User: A tryptophan on one helix marks the site where a nanobody meets this bacterial RNase H type-1 domain-containing protein.

Target: MSKVLIYTDGGARNNPGPAGAGVIAYEGQRKLFEIKKFLGERTNNAAEYEAVILALTEAKRRGYASREIEVRMDSELIQRQLTDEYQIKEETLWPKYMKVHNLLVAHFPHVRFIHVPREENREADKLVNEAIDEGE

Starting nanobody: EVQLVESGGGVVQPGGSLRLSCAASGSLSRFSSMYWYRQAAGIERELIATIYRSGITKYVDSVKGRFTISRDNSENTMYLQMNSLRAEDTGLYYCAALDVVDTTVTYYWGQGTLVTVSS

Computed backbone of the complex, before any changes:
Amino acid sequence: MSKVLIYTDGGARNNPGPAGAGVIAYEGQRKLFEIKKFLGERTNNAAEYEAVILALTEAKRRGYASREIEVRMDSELIQRQLTDEYQIKEETLWPKYMKVHNLLVAHFPHVRFIHVPREENREADKLVNEAIDEGE
Amino acid sequence: EVQLVESGGGVVQPGGSLRLSCAASGSLSRFSSMYWYRQAAGIERELIATIYRSGITKYVDSVKGRFTISRDNSENTMYLQMNSLRAEDTGLYYCAALDVVDTTVTYYWGQGTLVTVSS
């Protein structure tokens, strides 16, 4: 079984503020892709959602959509919102939530959303900081 | 394995109303969320309404105030009440249910019911 592990992170300086998304994907120990993207002005939570959207969009483009996929993130709030354990109270996040679920419905039959400790998400966090540094 | 069956579609004049039903073969209480999706000709399915297990509902702007999603766990049925229908509401309407077990996200789908809004 060849599971695809995708680590996502999003963050903003000064929340809201200059924000970035970081994504890195693996199959076993093999790196499949990475993304860093400056997002402009965002909240932390908006950046987290945008990182998930970027990750799934790239996984689809590369032909991984039908695979067993784990999307791993260090935000418990976003993980619980994506699995509908928490409702979304901030209205500006709902369109991003919708976009993730529309992607799942159209293309991704085998996805898990996993909360991981921050120390397990360091590579994605590094990409976030690089994206912000390079975009400022 | 869960089966979902939509019903209640049909032809209606602009301004009219329809009530769609989505009957489940098992208990609705197992699902984290249930959804209505709409597909107009030549367009991908789009999410239009969500109901969480808690009973909280969310809608896309184009149907807010006109459509109401609800569920009746005792009848194992979800509903979509559609009022003030417009021609642009024409399409196939699908119900879906989200089942989350140990972080695994699984969607169950109905086969769709056609709604036509025409003069």
């Amino acid at each position: 079984m060849s599971k695809v592990l995708i680590y996502t992170d999003g963050g903003a300086r000064n929340n809201p503020g200059p924000a970035g998304a970081g994504v890195i994907a693996y199959e076993g120990q093999r790196k499949l892709f990475e993304i860093k993207k400056f997002l402009g002005e965002r909240t932390n939570n908006a950046a987290e959602y945008e990182a998930v959207i970027l990750a799934l969009t790239e996984a689809k483009r590369r032909g991984y959509a039908s695979r067993e996929i784990e999307v791993r993130m260090d935000s418990e709030l976003i993980q619980r919102q994506l699995t509908d354990e928490y409702q979304i109270k901030e209205e500006t996040l709902w369109p991003k939530y919708m976009k993730v679920h529309n992607l799942l419905v159209a293309h991704f039959p085998h996805v898990r959303f996993i909360h991981v400790p921050r120390e397990e998400n360091r590579e994605a966090d590094k990409l976030v900081n690089e994206a912000i540094d390079e975009g400022e | 394995e869960v089966q979902l069956v939509e019903s209640g579609g049909g032809v209606v004049q602009p301004g009219g109303s329809l009530r769609l039903s989505c009957a489940a073969s098992g208990s609705l209480s197992r699902f984290s969320s249930m959804y209505w999706y709409r597909q107009a000709a030549g367009i991908e399915r789009e999410l239009i309404a969500t109901i969480y297990r808690s009973g909280i509902t969310k809608y896309v702007d184009s149907v807010k105030g006109r459509f109401t999603i609800s569920r009746d766990n005792s009848e194992n049925t979800m509903y979509l009440q559609m009022n003030s229908l417009r021609a642009e509401d024409t399409g196939l309407y699908y119900c879906a249910a989200l089942d989350v077990v140990d972080t695994t996200v699984t969607y169950y789908w109905g086969q769709g019911t056609l709604v036509t809004v025409s003069s």

How should I read the comparisons between candidates?

Expert: Every structure and binding outcome here is computed, with no measured affinity behind it. Numbering runs sequentially along each chain and follows no antibody scheme. Each candidate is built on and compared with the running best, initially the starting nanobody.

User: What does S33R+Y59F do?

Expert: The modelled interaction gets far weaker, and the pair is dropped. Originally, S33 in CDR1 hydrogen-bonds to and rests against target D84, while Y59 in CDR2 grazes target W94. The candidate has no reliable predicted placement. Arginine may be too bulky here, but this pair alone cannot assign blame.

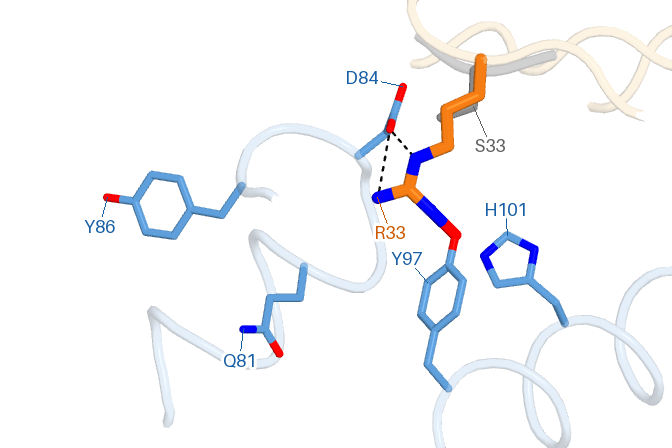
S33R is shown near target D84, Y86, Y97 and H101, with the old side chain gray, the new one orange and target residues blue. Each close-up shows one of several predicted models, with close polar atoms joined by dashes; a bond that most other predictions lack is treated as absent in the text.

User: And Y35Q?

Expert: It underperforms badly in silico and is set aside. Y35 in CDR1 hydrogen-bonds to target D84 and Y97, whereas the glutamine version yields no dependable complex. Glutamine can also form hydrogen bonds, but probably lacks the reach and rigidity needed here.

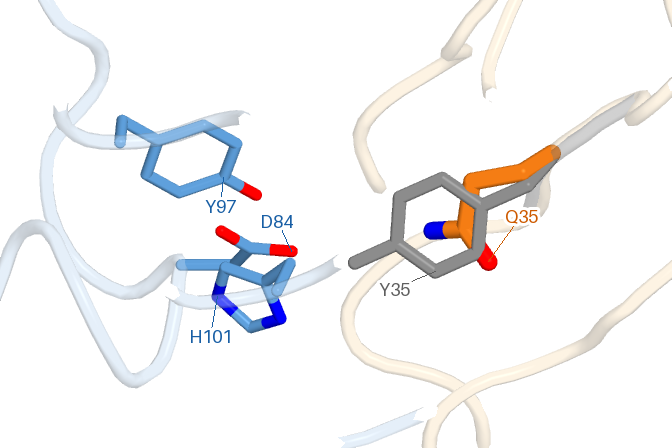
Y35Q is laid onto the earlier design's pose beside target D84, Y97 and H101.

User: What about V105L in CDR3?

Expert: This candidate is expected to be a much stronger binder and becomes the running best. Both side chains lie against target F113, and the longer leucine plausibly fills that hydrophobic space better. Valine's backbone hydrogen bond with target V111 is absent from the new model, while binder K64 gains a salt bridge to target E91.

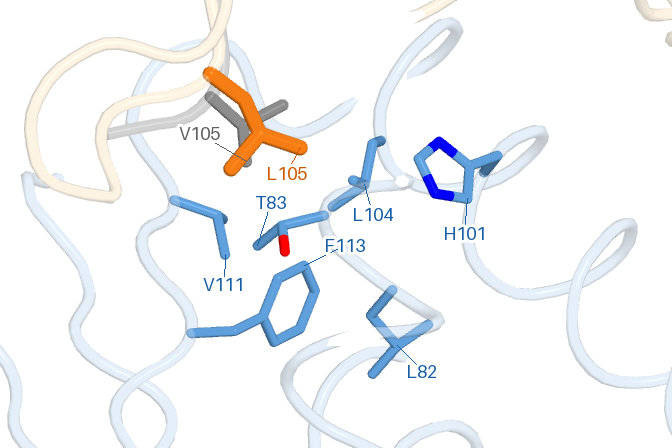
V105L is shown among target L82, L104, V111 and F113.

User: How does F31R+T103G fare?

Expert: It outperforms the running best in silico, so both mutations carry forward. CDR1 position 31 has no lasting target contact either way. In CDR3, T103 hydrogen-bonds to target R112 and touches I114, whereas G103 bonds backbone to backbone with target F113. Binder D102 gains a salt bridge to target R112, and L105 recovers the backbone bond with target V111, though binder Y52 loses contact with target D84. Glycine may help the loop settle along the target strand, but neither mutation is tested alone.

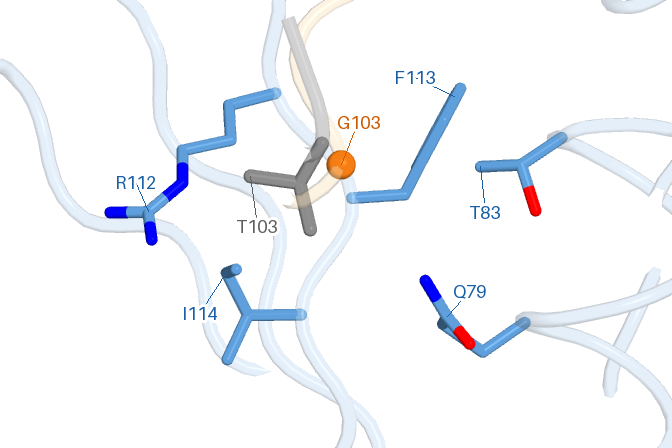
T103G is shown beside target R112, F113 and I114.

User: What happens with K58I?

Expert: The modelled interaction gets stronger, making this the running best. In CDR2, lysine hydrogen-bonds to the target's I88 backbone, pairs with E91 and leans on W94. Isoleucine instead nestles among target I88, W94, Y97 and M98, suggesting that a compact hydrophobic side chain is worth more here than those polar links. Binder Y52 regains its contact with target D84, while binder Y35 loses its bond to target Y97, and binder L47 and T50 leave target W94.

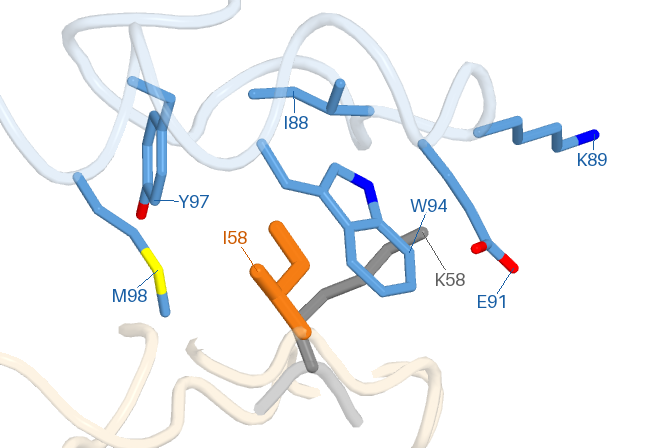
K58I is shown with target I88, E91, W94, Y97 and M98.

User: And D102Y?

Expert: Predicted binding is about the same, so aspartate stays. This CDR3 position loses its salt bridge to target R112 but keeps its backbone hydrogen bond to that residue, which suggests the charge is dispensable.

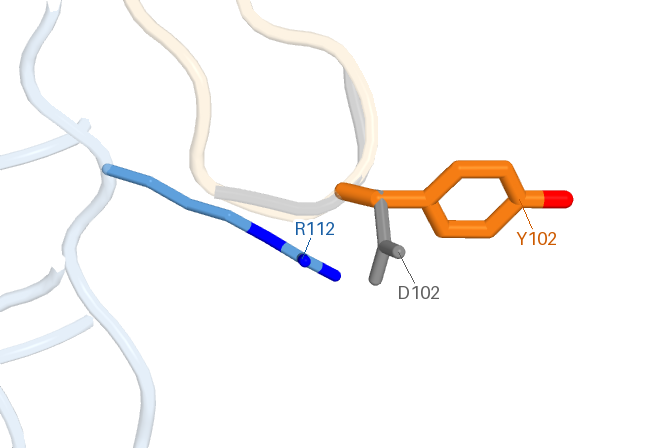
D102Y is shown next to target R112.

User: What does Y59F do alone?

Expert: It makes little difference in silico and is not kept. Either ring only brushes target W94 and M98. That points to S33R as the likely problem in the earlier pair, although the surrounding sequence now differs.

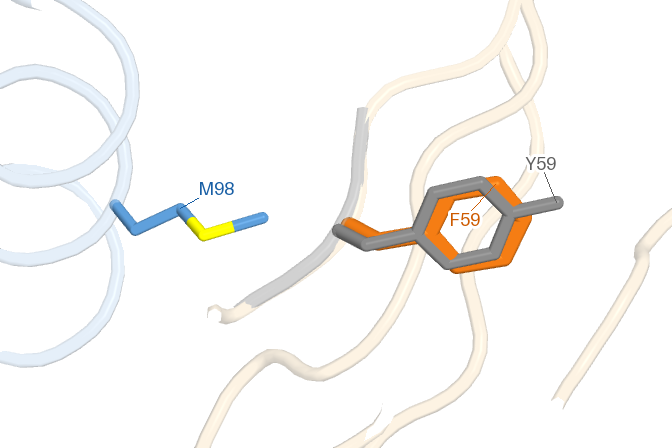
Y59F is shown near target M98.

User: How about D99L+Y107T?

Expert: This is expected to be a far weaker binder, and the running best stands. In CDR3, Y107 hydrogen-bonds to target H101 and lies against target L104 and V105. Threonine holds none of these contacts, and position 99 has no persistent partner before or after. Binder G103 and L105 also lose their backbone bonds to the target strand, and I58 loses target I88. Removing tyrosine is the likelier cause, though D99L could disturb the loop.

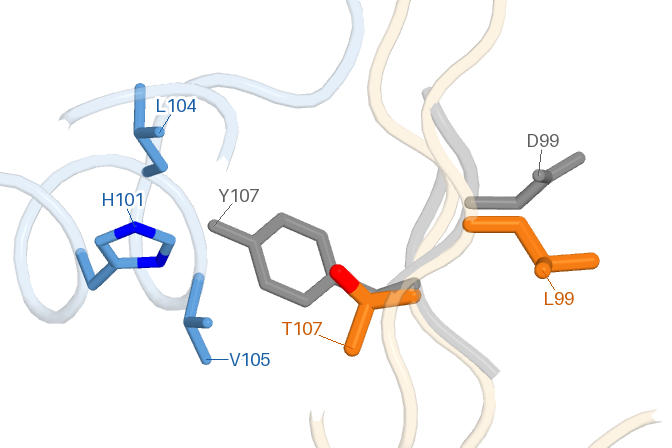
D99L+Y107T is shown with target H101, L104 and V105.

User: What comes of R31L?

Expert: The modelled interaction is essentially unchanged, and arginine remains. Neither side chain engages the target consistently from this CDR1 position.

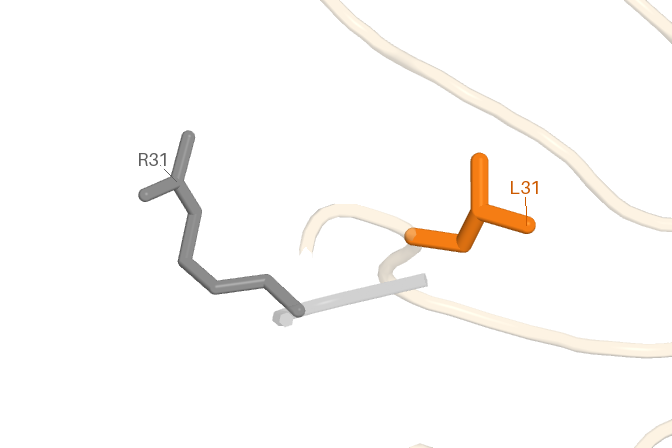
R31L is shown with the old binder laid onto the new pose and no target residue close enough to draw.

User: And S33G?

Expert: It roughly ties the running best in silico, so serine stays. Glycine gives up the hydrogen bond and packing with target D84 at no evident cost. Considering S33R too, staying small may matter more here than making that bond.

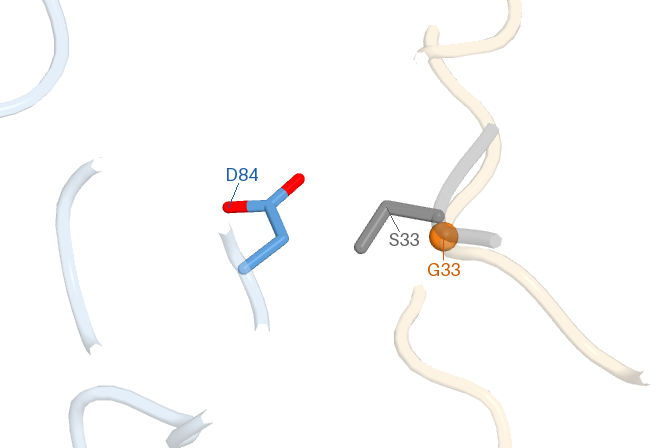
S33G is shown beside target D84.

User: What about T57W in CDR2?

Expert: Expected binding holds level, and the mutation is left out. Threonine only skims target W94, while tryptophan settles against it, but neighbouring binder I58 loses contact with target I88. The gain and loss may cancel.

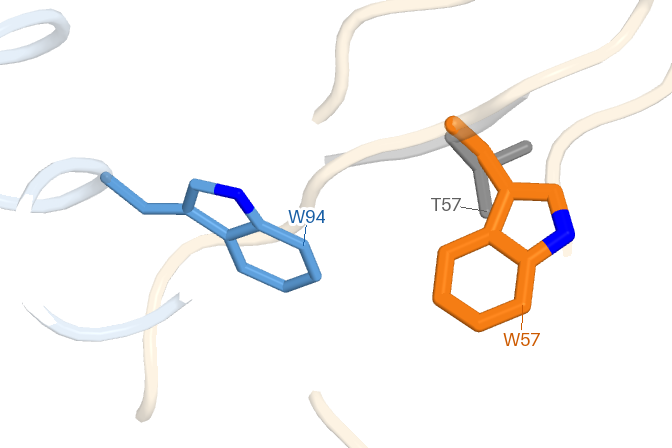
T57W is shown next to target W94.

User: How does I58W compare?

Expert: It underperforms in silico, so isoleucine stays. Tryptophan keeps target I88 and W94, bonds to the I88 backbone and reaches K89, E90 and E91, but gives up Y97 and M98. Elsewhere, binder Y35, L47 and L98 gain contacts with target Y97, W94 and D84 respectively, while binder Y52 loses D84. The large ring seems to fit the hydrophobic patch less well, despite its new partners.

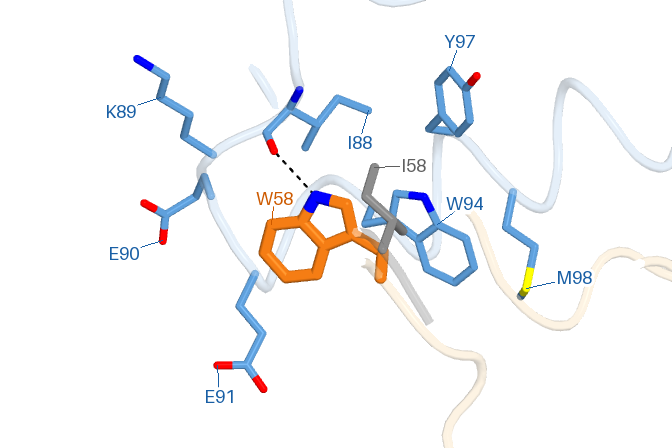
I58W is shown among target I88, K89, E90, E91, W94, Y97 and M98.

User: And G103S?

Expert: The predicted strength hardly moves, and glycine is retained. Serine still hydrogen-bonds to the backbone of target F113, although binder L105 loses its bond with target V111. A small side chain appears tolerable here.

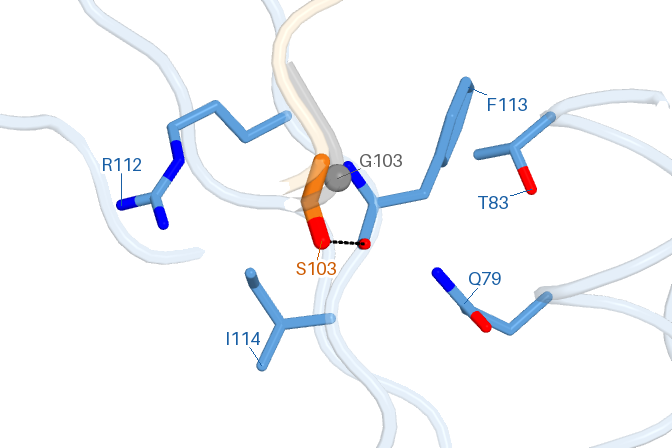
G103S is shown beside target R112, F113 and I114.

User: What does I58L+Y107T give?

Expert: The modelled interaction gets much weaker, and neither mutation carries forward. L58 keeps target W94 and Y97 but loses I88 and M98. T107 again lacks tyrosine's contacts with target H101, L104 and V105, and binder D102 loses its salt bridge to target R112.

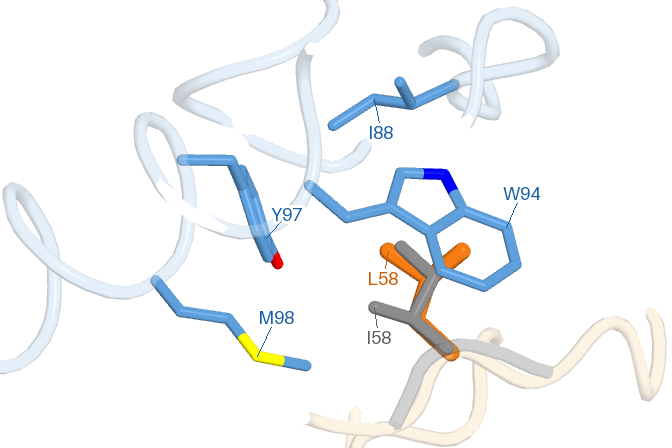
I58L is shown with target I88, W94, Y97 and M98.

User: And I58L by itself?

Expert: It performs about as well as the running best in silico, without replacing it. Leucine touches target I88, W94 and Y97, missing only M98. Since this swap is tolerated, Y107T accounts for the preceding pair's large drop, at least alongside leucine.

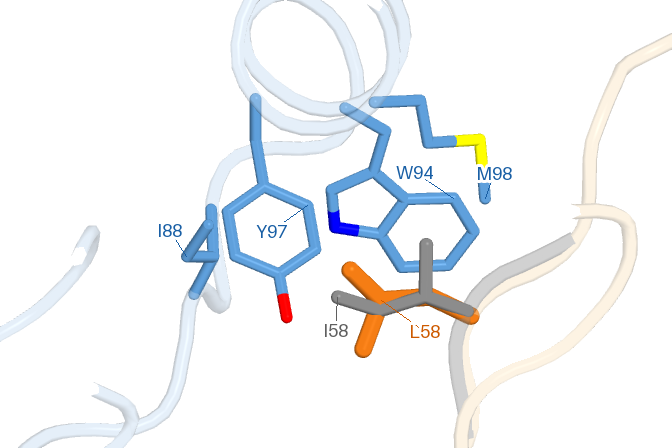
I58L alone is shown amid target I88, W94, Y97 and M98.

User: What about D102Q?

Expert: It is expected to bind about equally well, so aspartate remains. Like tyrosine, glutamine drops the salt bridge and preserves the backbone hydrogen bond to target R112, again suggesting that the side chain matters little.

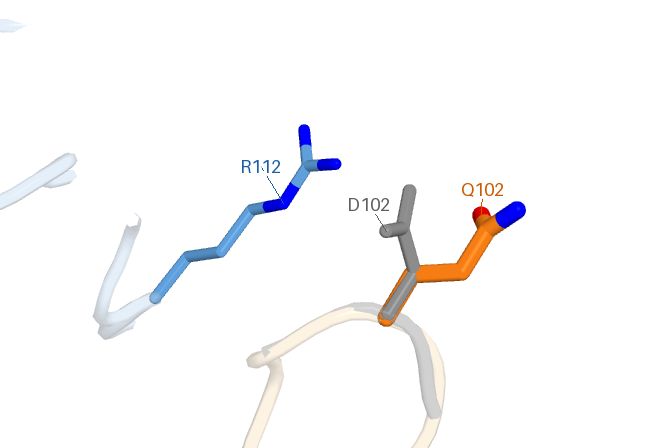
D102Q is shown next to target R112.

User: Which candidate ranks highest overall?

Expert: The one carrying F31R+K58I+T103G+V105L, which is predicted to bind far more strongly than the start.

Its sequence: EVQLVESGGGVVQPGGSLRLSCAASGSLSRRSSMYWYRQAAGIERELIATIYRSGITIYVDSVKGRFTISRDNSENTMYLQMNSLRAEDTGLYYCAALDVVDGTLTYYWGQGTLVTVSS

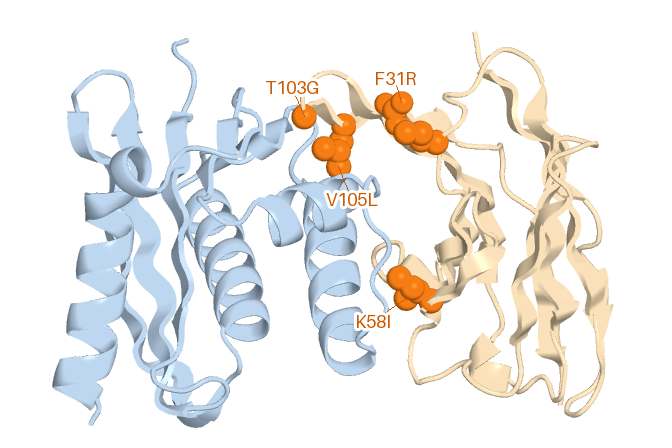
The whole final complex is shown with the target pale blue, the binder pale orange and the side chains that differ from the start as orange spheres.

User: What does this target want from a binder?

Expert: The predictions favor medium-sized aliphatic side chains at two binder positions: leucine at 105 against target F113, and isoleucine or leucine at 58 against target I88, W94 and Y97. They also favor keeping two binder tyrosines, Y35 bonding to target D84, and Y107 bonding to target H101 while covering target L104 and V105. CDR3 runs along the target strand through backbone hydrogen bonds, with glycine or serine suiting position 103.

Binder positions 31, 57, 59 and 102 tolerate the single mutations tried, and 33 accepts serine or glycine. The predictions argue against glutamine at 35, threonine at 107, lysine or tryptophan at 58 and, probably, arginine at 33.